Biochemist: The target is a bacterial polymerase nucleotidyl transferase domain-containing protein.

Its sequence: MNIEELKPQIIERLKFLQPDKIILFGSYAYGTPTKESDIDLFLIKNSNIENIRELKVQAKLKLRDLISKYKIGFDILISSEDFVNSREDYFYKIDILQNGKVIYE

The starting nanobody, numbered sequentially along its chain: QVQLQESGGGLVQAGGSLRLSCTTSGFTISDYAGSWFRQAPGEEREFVGRITISGSFTRYADSVKGRFTISRDNAKNTFYLQMNSLKTEDTAVYYCAAGRMSGRYDYWGQGTQVTVSS

Modelled complex:
């Protein structure tokens, strides 16, 4: 499976959620993916974020055809930019902000 | 120390079933994917399966596919491993792990022994 072929398809399906950014992180962004690897996505969304659980359900539903076609899972996290920028821990500062690859904004 | 805790292991006859649970009080699992591993004595730790953060996809090692099912219940803060049609080669210590991306595990359990007798 080629991540560059998959990126445009991910973006097209997730645009309906009106994210401010889509960030690819983890092994498909800066590591060596294996057959056990899922695609790791972090959505920045600054408005209409009152129900993150429902947004994740919508994202899951929008991606279901890609899951079936490529036999691969998606790990999806969603937060505001202010929340992410306020974090001091390695995950937000390094894995997301420093090393993550913005694929849509 | 915040860790995951496995339970539900034990002795079972071949062909039988067990359900393992993996829980924590130290964090909510809602932003974490759940993975299961196993290790028999003298062997390297082997991947068993993974459930995504949303629960939308599960992936299994070929050796357990069709027999094992991973699930999650975020309200109970628990990952599950349902093991059916157990074989003696499934004998191992089973570990759960939680992480926010593939290949990096923020938390591990101490393991629970599963022994399958013929």
């Amino acid at each position: 499976m080629n991540i560059e072929e998959l990126k445009p398809q991910i973006i097209e399906r997730l645009k309906f959620l009106q994210p401010d950014k889509i960030i690819l992180f983890g092994s498909y962004a800066y590591g060596t993916p294996t057959k056990e690897s899922d695609i790791d996505l972090f959505l920045i969304k600054n408005s209409n974020i009152e129900n993150i659980r429902e947004l994740k359900v919508q994202a899951k539903l929008k991606l279901r055809d890609l899951i079936s076609k490529y036999k691969i899972g998606f790990d999806i996290l969603i937060s505001s930019e202010d929340f992410v920028n306020s974090r001091e821990d390695y995950f937000y500062k390094i894995d997301i902000l420093q090393n993550g690859k913005v694929i849509y904004e | 120390q915040v860790q995951l805790q496995e339970s539900g292991g034990g002795l079972v006859q071949a062909g039988g079933s067990l359900r393992l649970s993996c829980t924590t009080s130290g964090f909510t699992i809602s932003d974490y994917a759940g993975s299961w591993f196993r290790q028999a004595p003298g062997e390297e730790r082997e991947f068993v399966g993974r459930i995504t953060i949303s629960g939308s996809f599960t992936r299994y090692a070929d050796s357990v596919k069709g027999r094992f099912t991973i699930s999650r219940d975020n309200a109970k803060n628990t990952f599950y491993l349902q093991m059916n049609s157990l074989k003696t080669e499934d004998t191992a210590v089973y570990y759960c792990a939680a992480g926010r991306m593939s290949g990096r595990y923020d938390y591990w359990g101490q393991g629970t022994q599963v022994t399958v007798s013929s």

Structural biologist: Every structure here is a computed model, and every binding outcome is a prediction rather than a measurement.

Biochemist: Is histidine in place of the binder's Ser102 expected to enhance or reduce affinity?

Structural biologist: It is expected to reduce it. This CDR3 serine rests against target Ser37, hydrogen-bonds to the backbone of Asp38 and uses its own backbone to bond with Asp40. With histidine, no reliable binding geometry emerges, perhaps because the ring is too bulky. The starting design remains our baseline.

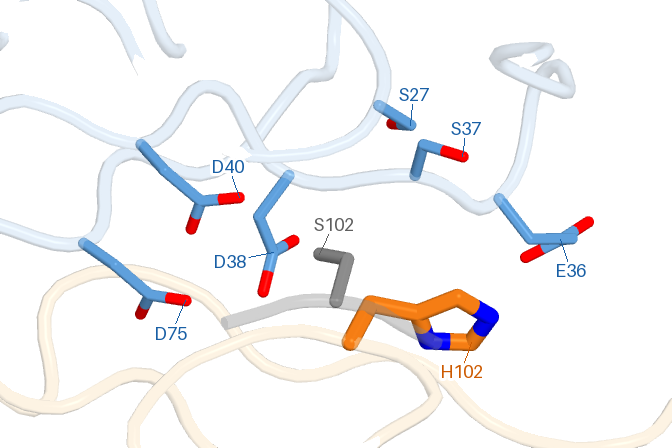
Histidine in place of binder Ser102 near target Ser37, Asp38 and Asp40, with the old side chain gray, the new one orange and target residues blue. Here and below, any dashes link polar atoms that lie close in one sampled model; the text goes by what most predictions agree on, which may be fewer bonds.

Biochemist: Frankly, is glycine in place of the binder's Arg100 bad news for binding?

Structural biologist: Yes, predicted binding suffers greatly. Arg100, in CDR3, lies against target Leu77 and Phe91, and the glycine candidate cannot be placed with confidence. Removing the side chain probably costs that packing and loosens the loop.

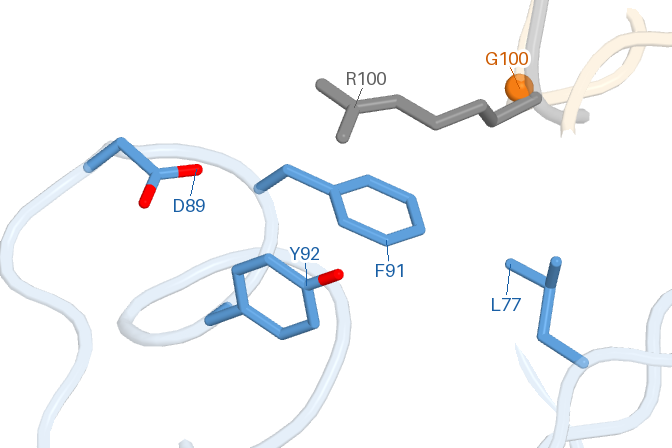
Glycine in place of binder Arg100, overlaid on the baseline pose, near target Leu77 and Phe91.

Biochemist: Where does leucine in place of Arg100 belong: stronger binder, weaker binder or no change?

Structural biologist: A much weaker binder, by prediction. Leucine could in principle suit target Leu77 and Phe91, yet the complex becomes uncertain. Hydrophobicity alone seems unable to replace arginine's reach or charge.

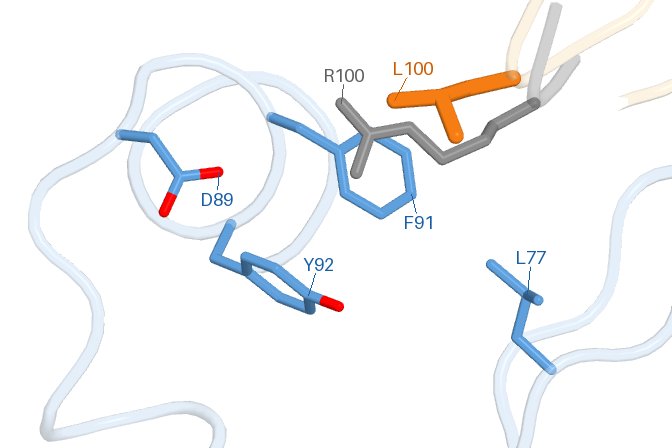
Leucine in place of binder Arg100, near target Leu77, Phe91 and Tyr92.

Biochemist: Relative to the baseline, does the candidate with proline in place of Arg100 bind more tightly or more loosely?

Structural biologist: Far more loosely in the model. No dependable arrangement shows what replaces arginine's contacts. Proline is short and uncharged, and it also restricts the backbone, which may distort CDR3. Arg100 stays.

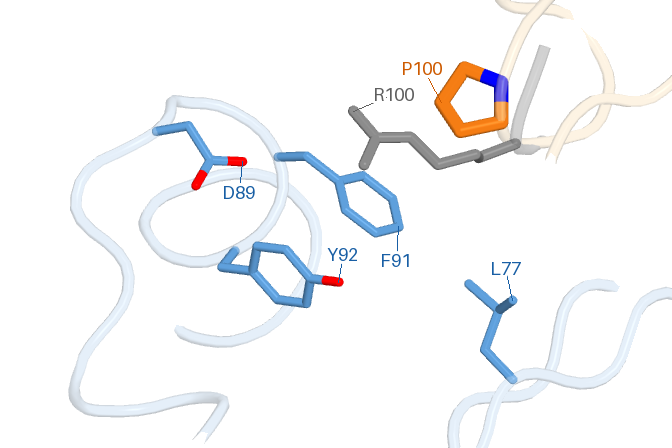
Proline in place of binder Arg100, near target Leu77, Asp89 and Phe91.

Biochemist: Should we expect methionine in place of the binder's Ser102 to raise or lower affinity?

Structural biologist: Expect it to lower affinity sharply. Methionine has no hydroxyl to offer the backbone of target Asp38, and the model finds no trustworthy way to seat the candidate. As with histidine, a larger side chain may crowd the polar surface around target Ser37 and Asp40.

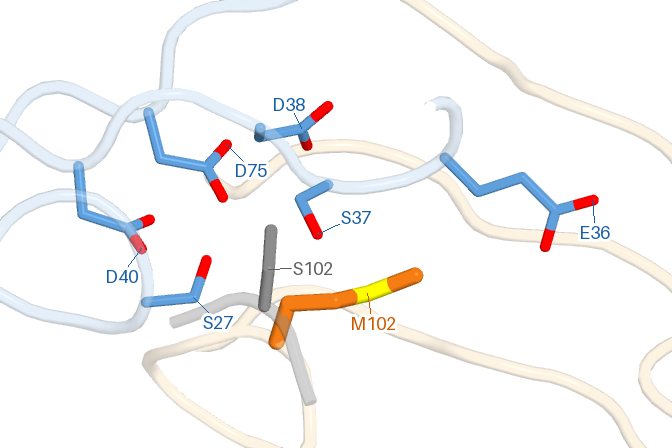
Methionine in place of binder Ser102, near target Ser37, Asp38 and Asp40.

Biochemist: Is lysine in place of the binder's Ile53 bad news?

Structural biologist: Yes, binding is predicted to suffer. Ile53, in CDR2, touches target Asp75 and Leu77, and its backbone hydrogen-bonds to Asp75. Lysine offers a complementary charge, but this candidate has no convincing fit. A branched hydrocarbon may suit the surface beside Leu77 better. The baseline is still the starting design.

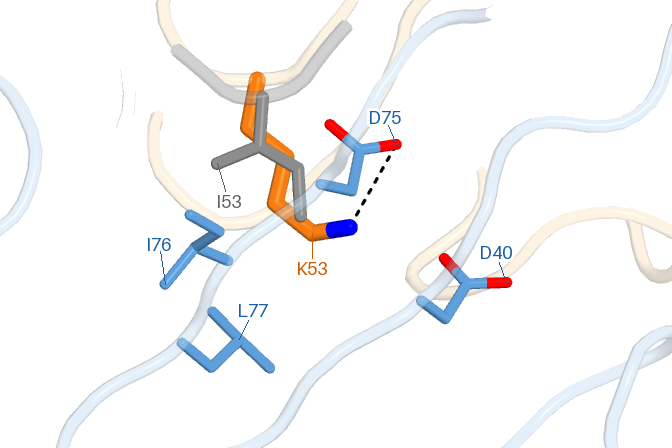
Lysine in place of binder Ile53, near target Asp75, Ile76 and Leu77.

Biochemist: How would you sort aspartate in place of the binder's Ser56: stronger, weaker or unchanged?

Structural biologist: Stronger, by prediction. The CDR2 serine sits against Lys60 on a target helix, and aspartate keeps that contact. A negative charge beside the lysine plausibly adds electrostatic attraction, although no salt bridge appears in this model. Asp56 joins the baseline.

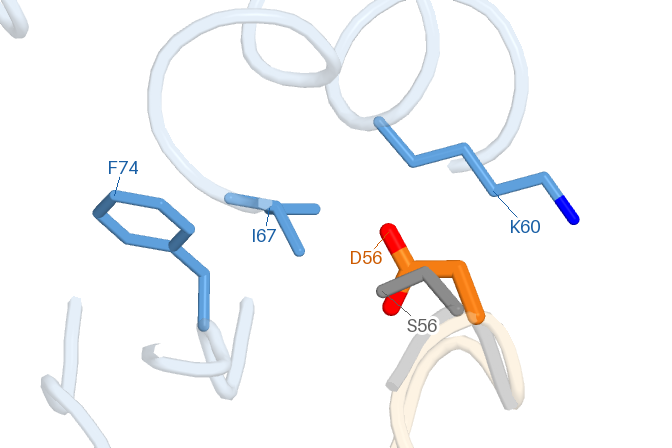
Aspartate in place of binder Ser56, near target Lys60, Ile67 and Phe74.

Biochemist: Against that baseline, does threonine in place of the binder's Ser54 give a tighter or a looser binder?

Structural biologist: Tighter, as modelled. Serine at this CDR2 position simply leans on target Lys60. Threonine retains that contact, adds a hydrogen bond from its backbone to Lys60, touches target Ile76 and hydrogen-bonds to the backbone of Phe74. Its extra methyl group may fill a little space while helping to orient the hydroxyl. The baseline now carries Thr54 and Asp56.

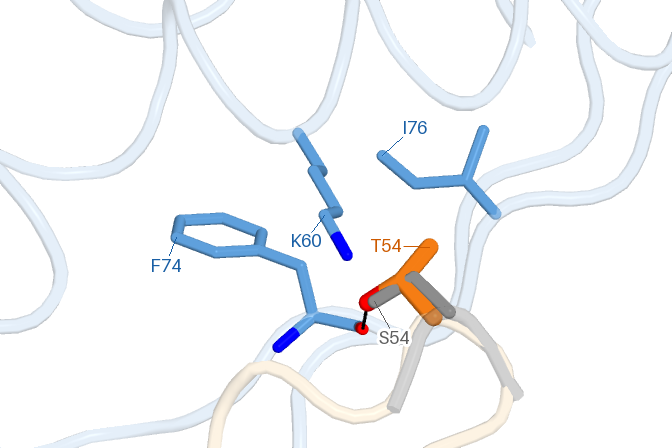
Threonine in place of binder Ser54, near target Lys60, Phe74 and Ile76.

Biochemist: With those neighbours changed, is lysine in place of Ile53 expected to enhance or reduce affinity?

Structural biologist: It is expected to reduce it greatly. Lysine keeps the backbone hydrogen bond to target Asp75 and the packing against Asp75 and Leu77, and it adds a salt bridge to Asp75. However, binder Arg50 loses its own salt bridge to that aspartate. Binder Thr52 also shifts from target Asp38 and Gly73 to Asp75, while binder Thr54 gains a hydrogen bond and Asp56 a salt bridge, both with target Lys60. My inference is that lysine competes with Arg50 for the same partner, and the added contacts do not repay the disturbance. Ile53 stays.

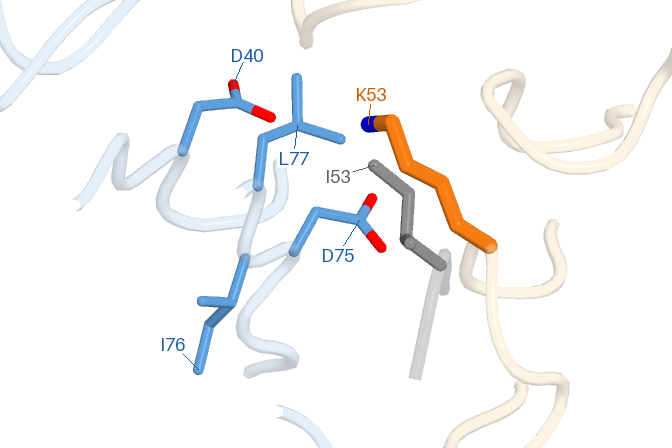
Lysine in place of binder Ile53, near target Asp40, Asp75 and Leu77.

Biochemist: On this same baseline, does leucine in place of Arg100 spell trouble?

Structural biologist: Yes, predicted binding again falls steeply. Here the binder's arginine rests on target Phe91, and with leucine the placement on the target is unreliable. The CDR2 substitutions apparently do nothing to make this arginine dispensable.

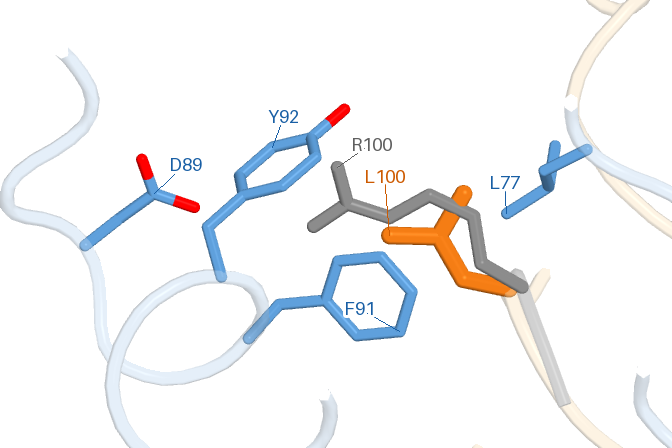
Leucine in place of binder Arg100, near target Asp89, Phe91 and Tyr92.

Biochemist: Which bin takes tyrosine in place of the binder's Arg59: stronger, weaker or no change?

Structural biologist: Much weaker, in the prediction. Arg59, in CDR2, engages a target loop, lying along Lys35 and Glu36, hydrogen-bonding to the backbones of Lys35 and Ser37, and forming a salt bridge with Asp38. The tyrosine candidate yields no well-defined complex. A neutral ring with one hydroxyl probably cannot replace both the charge and the multiple hydrogen-bond donors of arginine, so Arg59 is kept.

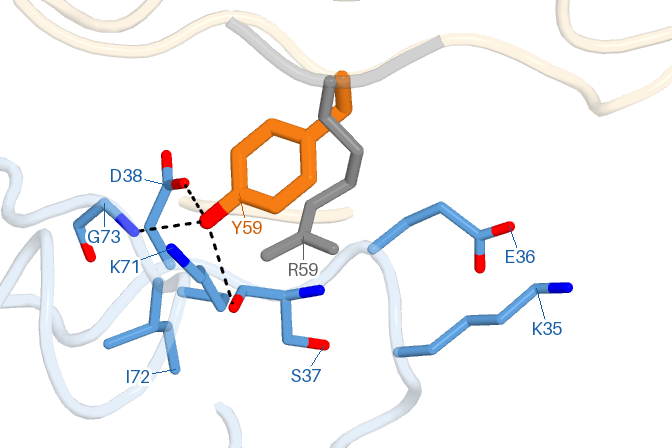
Tyrosine in place of binder Arg59, near target Lys35, Glu36, Ser37 and Asp38.

Biochemist: Is binding tighter or looser than the baseline with isoleucine in place of the binder's Ala33?

Structural biologist: It is computed to be far looser. This CDR1 alanine only grazes target Asp75, whereas isoleucine presses against it. Binder Arg50 loses its salt bridge to Asp75 and gains a hydrogen bond to the backbone of target Glu36. Binder Thr52 trades target Asp38 for Asp75, and binder Arg59 loses its bond to the backbone of target Ser37. A new salt bridge between binder Arg100 and target Asp89 does not rescue the candidate. The added bulk seems to displace Arg50 and upset the surrounding polar network, and the baseline keeps alanine.

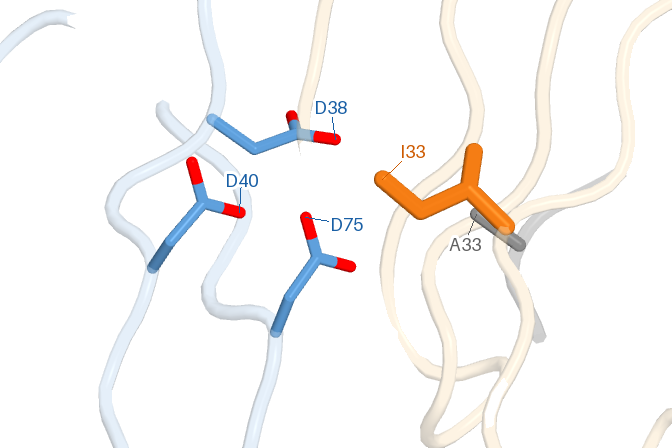
Isoleucine in place of binder Ala33, near target Asp38, Asp40 and Asp75.

Biochemist: Is asparagine in place of the binder's Arg50 expected to increase or decrease affinity?

Structural biologist: A large decrease is expected. This CDR2 arginine forms salt bridges with both Asp38 and Asp75 of the target. With asparagine, the model cannot settle on a credible complex. A shorter, neutral side chain would neither span the two carboxylates nor balance their charge, which likely explains the loss. Arg50 remains.

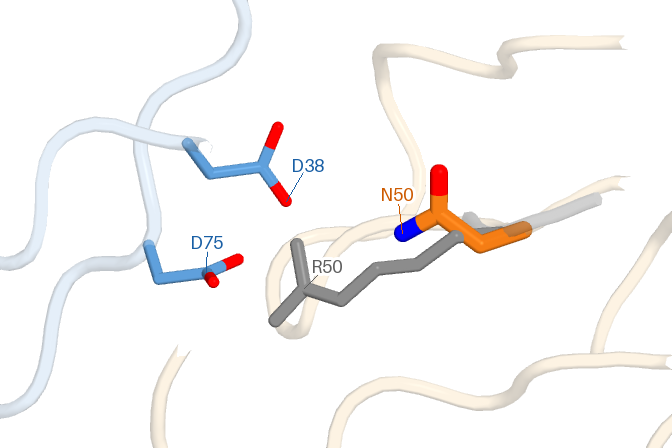
Asparagine in place of binder Arg50, near target Asp38 and Asp75.

Biochemist: Honestly, is phenylalanine in place of the binder's Ile29 bad news for binding?

Structural biologist: No, good news: predicted binding rises. Neither residue at this CDR1 position makes a persistent contact with the target, and the one gain elsewhere is that binder Ser102 now nestles against target Asp38. The contacts don't really explain the result, though the ring might steady CDR1 by packing within the nanobody. Phe29 joins Thr54 and Asp56 in the baseline.

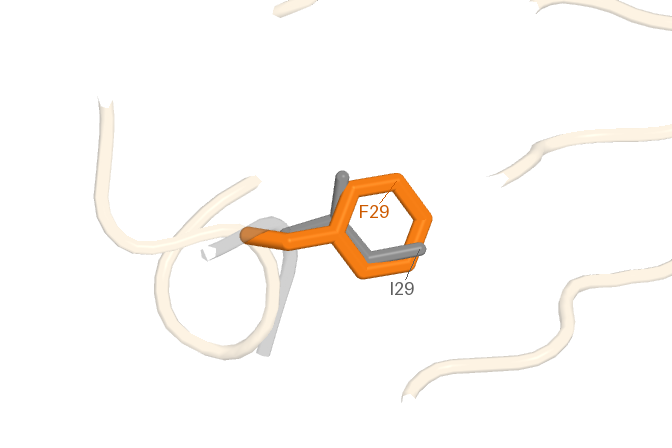
Phenylalanine in place of binder Ile29, with no target residue close enough to be drawn.

Biochemist: Stronger, weaker or no change for glycine in place of the binder's Ser102?

Structural biologist: Predicted to be much weaker. Serine fits against target Ser37 and Asp38, with hydrogen bonds to the backbone of Asp38 and, through its own backbone, to Asp40. Glycine loses these and merely brushes target Asp40 and Asp75, although binder Arg59 picks up a contact with target Lys35. Since histidine and methionine also fare poorly, the position seems to need both a small size and a hydroxyl. Serine is retained.

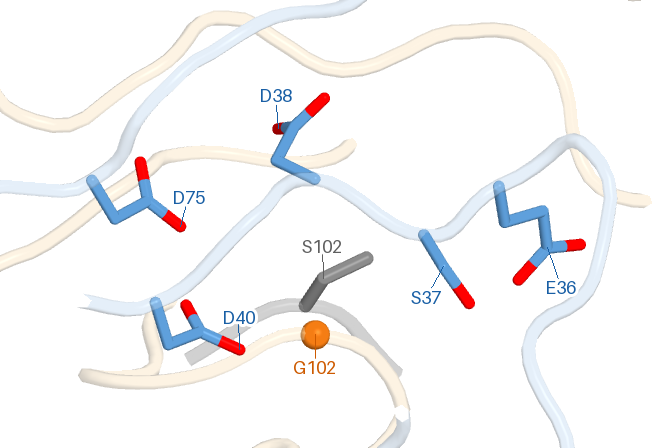
Glycine in place of binder Ser102, near target Ser37, Asp38, Asp40 and Asp75.

Biochemist: Compared with the baseline, does valine in place of the binder's Arg100 tighten or loosen binding?

Structural biologist: It loosens modelled binding greatly. Arginine still lies against target Phe91 in the baseline, and the valine complex is too uncertain to read contacts from. Like glycine, leucine and proline, valine lacks both arginine's length and its charge, so these candidates cannot tell us which matters more.

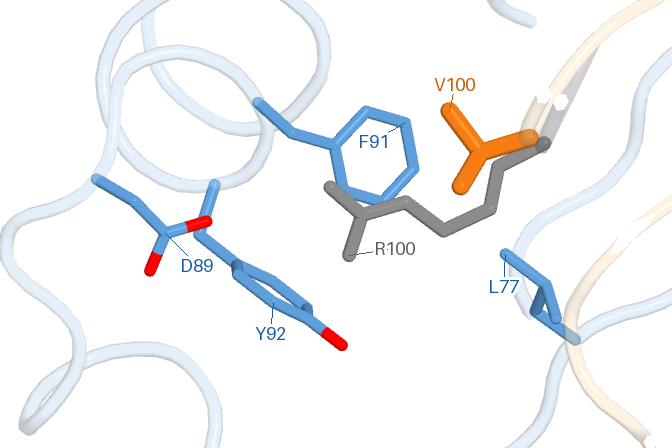
Valine in place of binder Arg100, near target Leu77, Asp89 and Phe91.

Biochemist: Which design comes out best overall?

Structural biologist: The one with phenylalanine in place of Ile29, threonine in place of Ser54 and aspartate in place of Ser56. It is predicted to bind far better than the starting design, and its interface is modelled with confidence.

Its sequence: QVQLQESGGGLVQAGGSLRLSCTTSGFTFSDYAGSWFRQAPGEEREFVGRITITGDFTRYADSVKGRFTISRDNAKNTFYLQMNSLKTEDTAVYYCAAGRMSGRYDYWGQGTQVTVSS

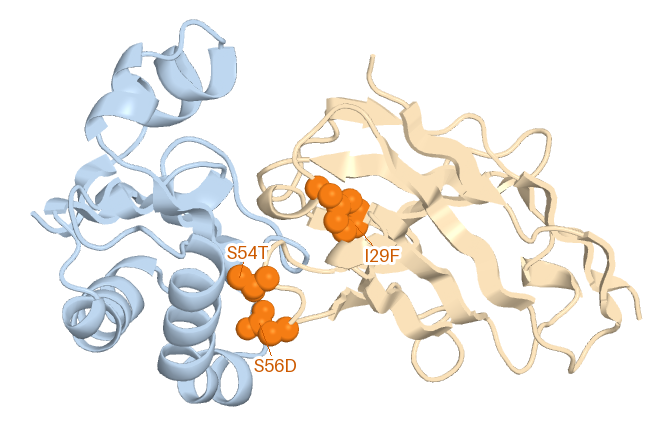
The whole final complex, with the target pale blue, the binder pale orange and the side chains of binder Phe29, Thr54 and Asp56 as orange spheres.

Biochemist: So what does this target want from a binder?

Structural biologist: The predictions favor well-placed arginines facing its acidic residues. Binder Arg50 bridges target Asp38 and Asp75, while binder Arg59 holds Asp38 and the neighbouring loop backbone. They also favor arginine at position 100 against target Phe91, serine at 102 beside target Asp38 and Asp40, and isoleucine at 53 over target Asp75 and Leu77.

Next to target Lys60, they prefer threonine at 54 and aspartate at 56 to serine, though threonine's extra hydrogen bonds and its contact with target Ile76 are absent from the final model. Away from the interface, they prefer phenylalanine to isoleucine at 29.

The modelled interface also includes binder Phe57 against target Ile67 and Ile72, binder Met101 against target Phe25, and salt bridges from binder Asp31 to target Lys56 and from binder Arg104 to target Asp95. No candidate tests those positions.

The predictions argue against replacing the arginines at 50, 59 or 100 with the neutral residues tried, and against enlarging or removing the side chain at 102. They also disfavor bulk at 33 and lysine at 53, where a new contact with target Asp75 appears to come at the expense of Arg50's salt bridge.